Biochemist: The target is a DUF72 domain-containing protein from an Acidobacteriota bacterium: MRAMPFDREAIKQRAAELAAKRVFIGTSSWKYEGWFGQLYTPARYEYRGKVPKTRFQRDSLSEYAEVFKTVRVDAAYYDFPRREYLQGLADQVPDDFRFGFKVTDALTIKRFPNLDRFGPKAGQANQDFLNADLFATAFLEPCEDIRQKVGVLMFEFSRFWPTAGASAIQSC

The starting minibinder is: DNYEKIKELAKKFQELDDDFVVEVDGGTVVATLKDDKDKSIYITLNPDGSLIAIAKFPDKKLKIDYLLKLLDE

Structure prediction before any mutation:
Amino acid sequence: MRAMPFDREAIKQRAAELAAKRVFIGTSSWKYEGWFGQLYTPARYEYRGKVPKTRFQRDSLSEYAEVFKTVRVDAAYYDFPRREYLQGLADQVPDDFRFGFKVTDALTIKRFPNLDRFGPKAGQANQDFLNADLFATAFLEPCEDIRQKVGVLMFEFSRFWPTAGASAIQSC
Amino acid sequence: DNYEKIKELAKKFQELDDDFVVEVDGGTVVATLKDDKDKSIYITLNPDGSLIAIAKFPDKKLKIDYLLKLLDE
């Protein structure tokens, strides 16, 4: 297959046209240094002749959102999101951008696997599984200020369903 | 409801590129590359009619171009 150059302006135009029809396209992350020269412009992140990784990771969402109109944010799966974190994401994107958030595992794991990161909870039934009050207060309330930029909330169950045989492997 | 629209979208996606295994799960079309289980496209149709499409292989422009063509139809 012949390699085509990345046409940033054509993709940007098509994504904007689709967003006007409420179709939001994007990727599962945005922090890919491999996209320099395509999506990302190194000069925007340059400091004293270098592109520091931390600066790229902090500031790249705004350049991503110039082209794409959605992105999946996995960070909310590991901890309930804070208002300042969510506002920092929302401030970097235009009004026609929508986030896909993965809902926190404290609500979606039925039985905690035998993994060290769960500490005393390892192997036990999750008392907060599908807890609607916790979802509303710990997840939805922090999202309230950015509600217009929330496109989808993703509930992934059974990620740790196989417990005894797989738990040591998945601890990495 | 949008159940039939989701099925039609999954069928169109499967016809576009047979390198994918296409599944429908509760309003989400999941197209996973047969040769690389880590490369998937997720399409969610929300109840308000909005559609969220997320690709896990963003450096493969032709696959995204096919997705855009399908969604334009």
């Amino acid at each position: 297959m012949r390699a085509m150059p990345f046409d940033r302006e054509a993709i940007k135009q098509r994504a904007a046209e689709l967003a006007a029809k409420r179709v939001f396209i994007g990727t599962s992350s945005w922090k890919y240094e491999g996209w320099f020269g395509q999506l990302y412009t190194p000069a925007r992140y340059e400091y004293r002749g270098k592109v520091p990784k931390t600066r790229f990771q902090r500031d790249s969402l705004s350049e991503y959102a110039e082209v794409f109109k959605t992105v999946r944010v996995d960070a909310a799966y590991y901890d309930f999101p804070r208002r300042e974190y969510l506002q920092g994401l929302a401030d970097q994107v235009p009004d026609d951008f929508r986030f896909g958030f993965k809902v926190t595992d404290a609500l979606t794991i039925k039985r905690f696997p035998n993994l060290d990161r769960f500490g005393p909870k390892a192997g036990q039934a999750n008392q907060d599984f599908l807890n609607a009050d916790l979802f509303a207060t710990a997840f939805l309330e922090p999202c309230e200020d950015i509600r217009q930029k929330v496109g989808v909330l993703m509930f992934e169950f059974s990620r740790f369903w196989p417990t005894a045989g797989a738990s040591a492997i998945q601890s990495c | 409801d949008n159940y039939e629209k989701i099925k039609e979208l999954a069928k169109k996606f499967q016809e576009l590129d047979d390198d994918f295994v296409v599944e429908v799960d509760g309003g989400t079309v999941v197209a996973t590359l047969k040769d690389d289980k880590d490369k998937s496209i997720y399409i969610t149709l929300n109840p308000d009619g909005s559609l969220i499409a997320i690709a896990k292989f963003p450096d493969k422009k032709l696959k995204i171009d096919y997705l855009l063509k399908l969604l334009d139809e």

Structural biologist: Every structure and outcome here is a model's prediction, plausible but unconfirmed by measurement.

Biochemist: Does A55T improve binding, or is it a liability?

Structural biologist: It is predicted to improve binding. Position 55, in the binder's fourth strand, makes backbone hydrogen bonds with target G26 and S28 before and after, so the contacts don't explain the gain. Threonine may simply suit a strand better than alanine does. This becomes the working design.

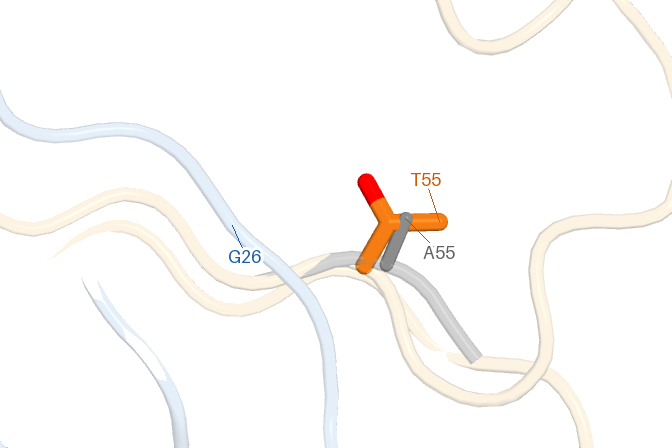
A55T beside target G26, with the old side chain gray, the new one orange and target residues blue. Only one of the repeated predictions is pictured each time, with dashes for its possible hydrogen bonds; the text goes by what most predictions agree on, which may be fewer bonds.

Biochemist: How do T55I and L62F affect recognition of the target?

Structural biologist: Predicted recognition is essentially the same. I55 keeps the backbone bonds. In the binder's second helix, L62 only grazes target M4, whereas F62 lies against target F6, T27, W35 and F68. Binder D48 trades its salt bridge with target R22 for a backbone hydrogen bond. The added aromatic contact brings no net benefit in this pairing, and neither edit is kept.

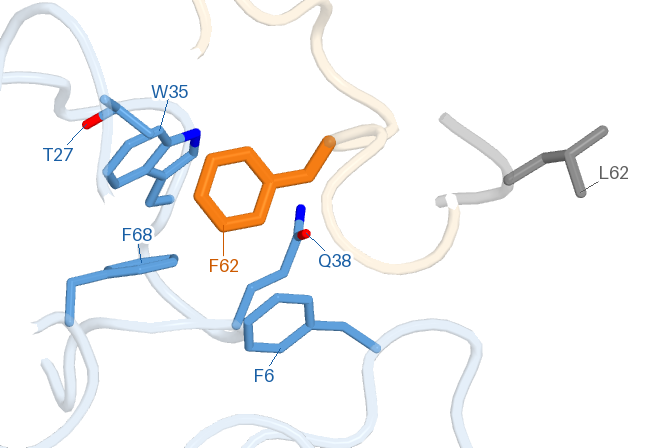
L62F near target F6, T27, W35, Q38 and F68, with the old binder laid onto the new pose.

Biochemist: How would you describe the impact of D38M?

Structural biologist: Negligible, the model suggests. Neither side chain at this binder loop position has a lasting contact with the target, which may be why removing the charge matters little. D38 stays.

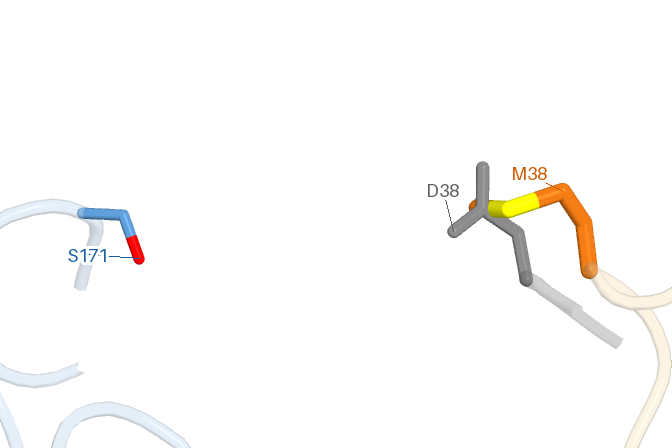
D38M with target S171.

Biochemist: Gain, loss or no change from I52F with K61T?

Structural biologist: A predicted gain. In the fourth strand, F52 meets the same target residues as I52: F24, T70, R98, G151 and V152. Its broad ring may cover this partly hydrophobic patch better. In the second helix, K61 rests against target M4, while T61 just brushes target Q38. The binder also resettles, bringing its I54 against target G26 and V71. Neither edit can take sole credit, and both enter the working design.

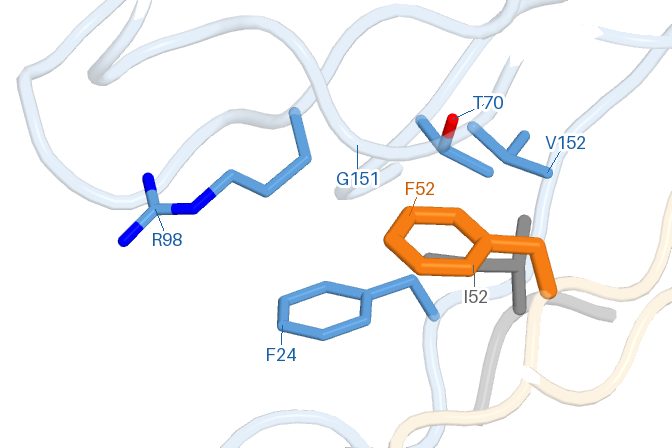
I52F among target F24, T70, R98, G151 and V152.

Biochemist: Is binding diminished with G26A, N46Y and S50G in the binder?

Structural biologist: Yes, greatly, in the prediction. In the third strand, N46 hydrogen-bonds to the backbone of target G151; Y46 instead leans on target F24, G151 and V152. Binder F52 loses F24, R98 and G151 and picks up target G100, so the tyrosine may be crowding it out. S50G gives up most of the fourth strand's contact with target R22 at that position, while the loop edit G26A changes only glancing contacts. All are dropped.

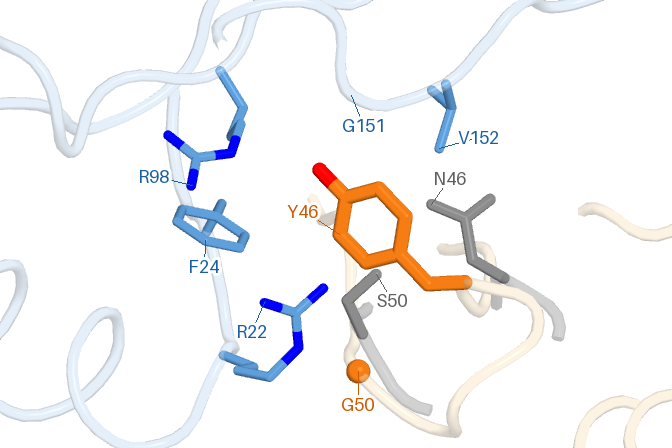
N46Y and S50G with target R22, F24, R98, G151 and V152.

Biochemist: Do G49W and F52K help binding, or are they a liability?

Structural biologist: A severe predicted liability. The model can no longer place the binder reliably, so there are no new contacts to read. Both edits are in the fourth strand. Lysine puts a positive charge where F52 meets hydrophobic groups and target R98, and tryptophan adds bulk where G49 skims target R22. Either could be responsible, and neither is kept.

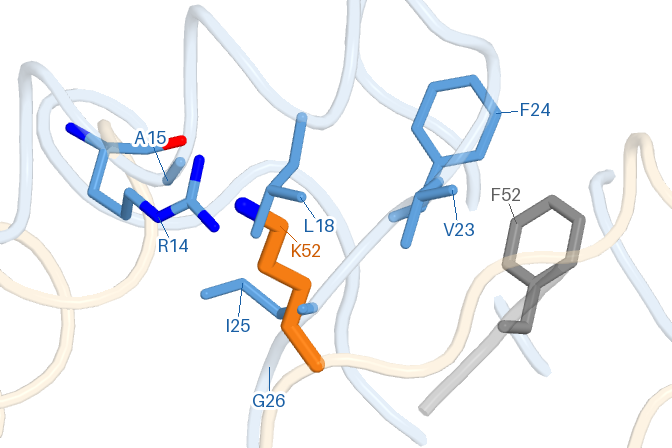
F52K laid onto the earlier design's pose, with target R14, A15, L18, V23, F24, I25 and G26.

Biochemist: Could you help me understand how T55Y, K56L and L68W affect recognition?

Structural biologist: Predicted recognition suffers badly. Y55 keeps the backbone bonds, and L56, in the following loop, still touches target S28 while removing a positive charge near target R72. In the second helix, L68 lightly contacts target R14, L18 and I25, whereas W68 lies against target A10 and I11. The binder moves: its I54 leaves target G26 for M154, its I64 loses target F68, and its D72 loses a salt bridge with target R14. The bulky aromatics may disturb the fit, though no edit is isolated. The working design stands.

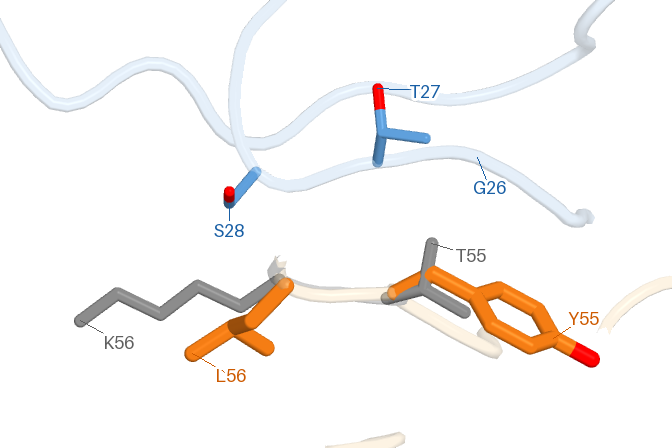
T55Y and K56L beside target G26, T27 and S28.

Biochemist: What is the impact of V30T, Y42I and T44I?

Structural biologist: Positive, according to the model. In the third strand, T44 touches target V152, while I44 also reaches target M154 and A168, plausibly a better hydrophobic match. Y42I on that strand largely withdraws from target R72, and position 30, in the second strand, has no regular contact either way. As the binder adjusts, its I54 loses target V71 and its L71 loses target V23. The edits are carried forward together.

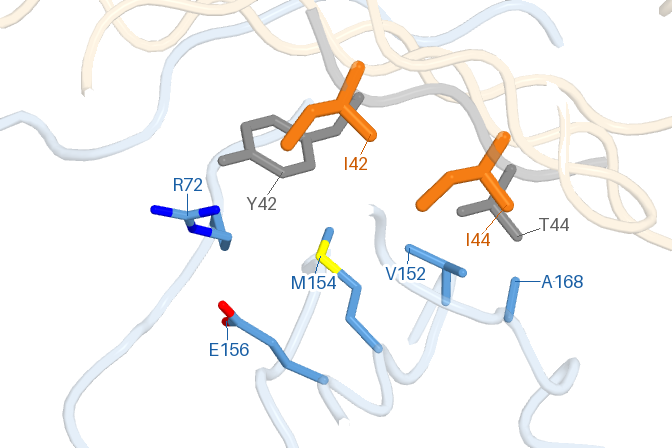
T44I and Y42I with target R72, V152, M154, E156 and A168.

Biochemist: Is T28K with L62E a gain, a loss or no change?

Structural biologist: A computed gain. T28, in the second strand, grazes target A168, and L62 touches target F6, yet neither replacement holds a steady contact here. Instead, binder T61 now meets target F6 and W35 and hydrogen-bonds to target Q38, while binder K60 loses a backbone bond to W35. The benefit may come through the way this helix sits. With the earlier F62 result, it suggests position 62 needn't be hydrophobic. Both edits are kept.

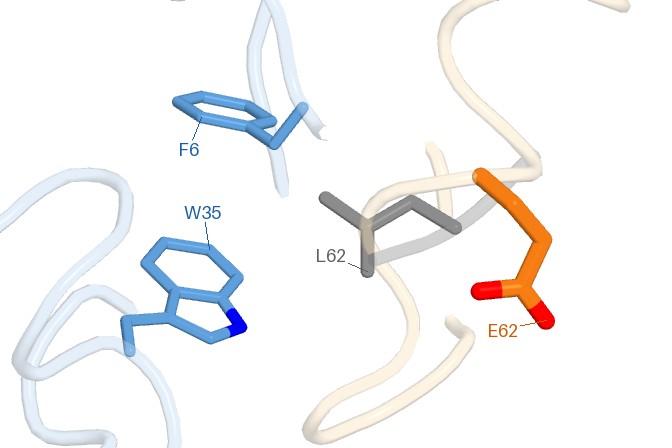
L62E near target F6 and W35.

Biochemist: Is binding diminished in the variant with L9A and D35K?

Structural biologist: No, it is predicted to be enhanced. Position 9 in the first helix and position 35 in a loop have no stable target contact before or after. However, that helix now engages: binder N2 hydrogen-bonds to the backbone of target K21 and R22, and binder K5 lies against target V23. A smaller residue at 9 might let the helix settle differently, but the edits aren't separated. Both join the working design.

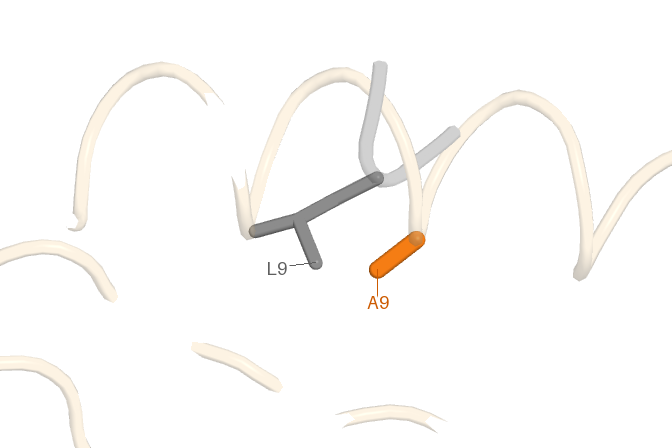
L9A, with no target residue close enough to be drawn.

Biochemist: Does D18P improve binding, or is it a liability?

Structural biologist: It is a major liability in the model. Neither residue at this loop position contacts the target steadily, yet the binder shifts and its N2 and K5 lose their hold on target K21, R22 and V23. Proline restricts the backbone and may misplace the first helix. D18 stays.

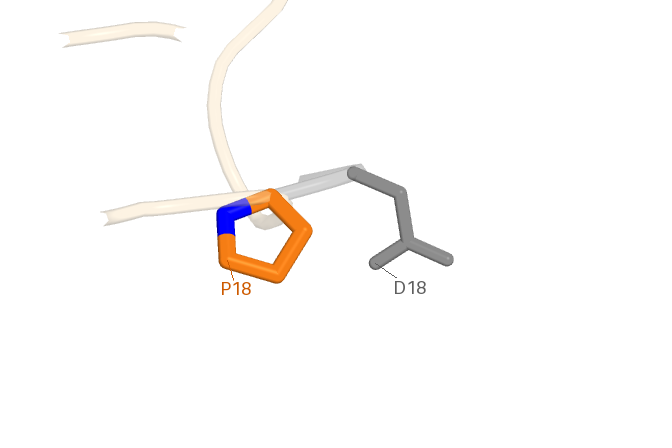
D18P, with no target residue near enough to show.

Biochemist: What happens to recognition when D18P is combined with N46E?

Structural biologist: It is predicted to fall sharply. E46 still touches target V152 but lacks N46's hydrogen bond to target G151; glutamate cannot donate one as asparagine can. P18 again makes no contact, and the binder's N2 and K5 contacts vanish. Since D18P is damaging alone, N46E's share is unclear. Neither is kept.

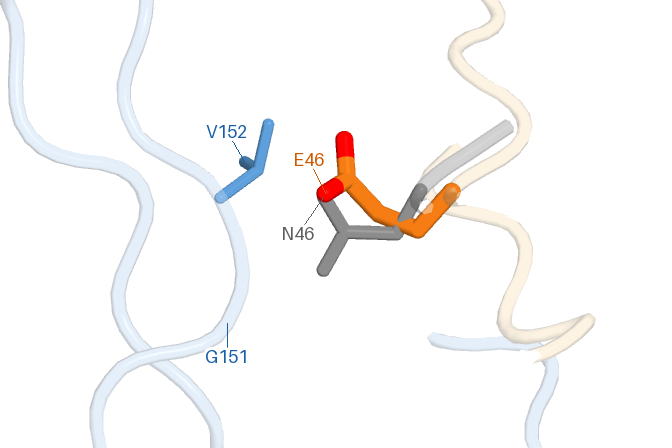
N46E beside target G151 and V152.

Biochemist: How would you describe the impact of K5F?

Structural biologist: Strongly negative, the prediction says. K5 in the first helix rests against target V23, presumably through its flexible hydrocarbon stem, while F5 finds no lasting contact. The binder moves, its N2 loses the bonds to target K21 and R22, and its D48 loses a backbone bond to R22. A rigid ring apparently fits poorly here, even beside a valine. K5 stays.

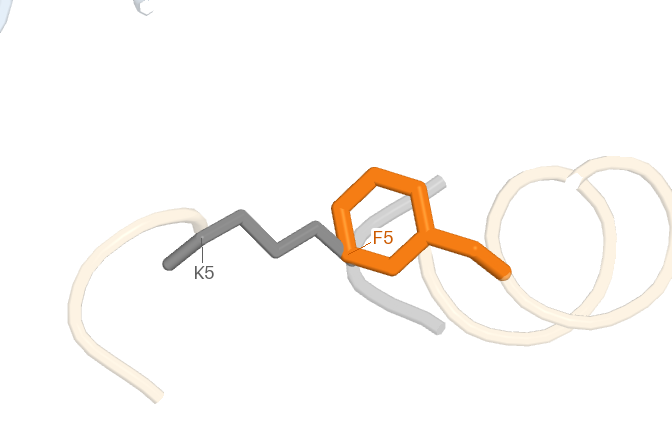
K5F with the old binder laid onto the new pose and no target residue close enough to be drawn.

Biochemist: Gain, loss or no change from L45V with N46E?

Structural biologist: A large predicted loss. E46 again keeps target V152 but loses the bond to target G151. Its strand neighbour at 45 has no steady target contact as leucine or valine, though shortening it could disturb the binder's core. The binder repositions, and its N2 and K5 disengage. N46 looks valuable, but it is never changed alone. Both edits are dropped.

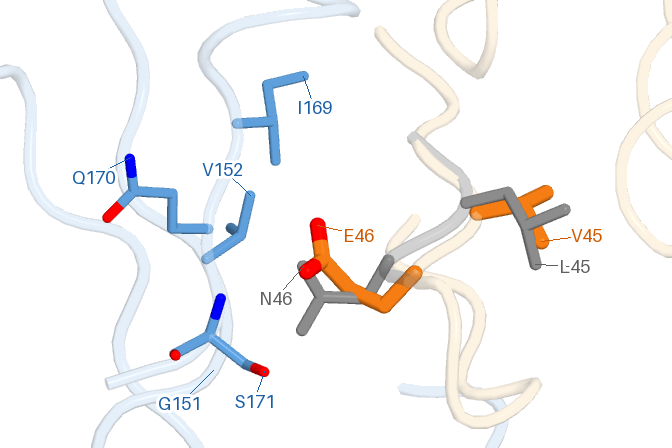
N46E and L45V with target G151, V152, I169, Q170 and S171.

Biochemist: Is binding diminished in the I44N variant?

Structural biologist: Yes, predicted binding is weaker. I44 sits against target V152 and M154, which the polar N44 only skims, and binder I64 also loses target W35. This single edit supports the inference that position 44 favors a hydrophobic side chain. I44 stays.

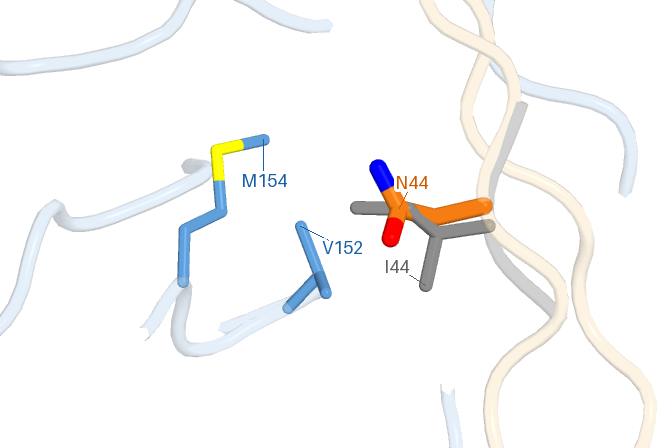
I44N beside target V152 and M154.

Biochemist: Which design is best overall?

Structural biologist: The working design reached with L9A and D35K, which also carries T28K, V30T, Y42I, T44I, I52F, A55T, K61T and L62E. It is predicted to bind far better than the start, with a confidently modelled interface: DNYEKIKEAAKKFQELDDDFVVEVDGGKVTATLKKDKDKSIIIILNPDGSLFAITKFPDKTEKIDYLLKLLDE

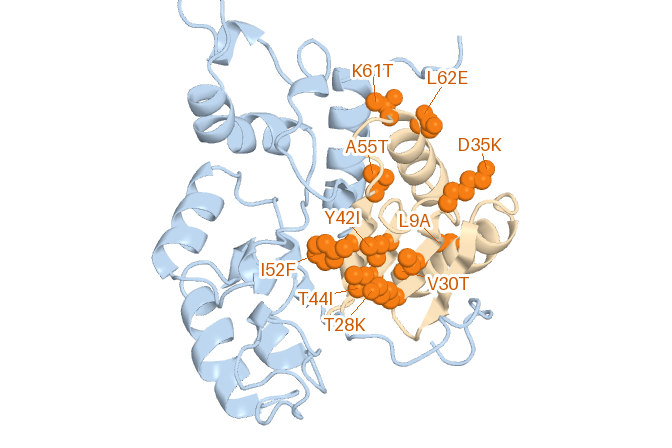
The final complex, with the target pale blue, the binder pale orange and side chains that differ from the start as orange spheres.

Biochemist: So what does this target want from a binder?

Structural biologist: The predictions favor a strand whose backbone, at binder L51, A53 and T55, pairs with target R22, F24, G26 and S28. Beside it, they favor an aromatic F52 over target F24 and V152, a hydrophobic I44 against V152 and M154, and a hydrogen-bond donor, N46, for the backbone of G151.

The helices add support. Binder I64, L68 and L71 offer aliphatic side chains to the target surface around I11, L18, I25 and W35. Binder N2 supplies hydrogen bonds near target K21, and the flexible K5 lies against target V23. In the final model, binder K28, D48 and D72 form salt bridges with target E156, R22 and R14, respectively.

The predictions argue against proline at binder position 18, phenylalanine at 5 and asparagine at 44. Less certainly, because those edits come in groups, they discourage replacing N46, putting a charge at 52, or adding bulky aromatics at 49, 55 and 68.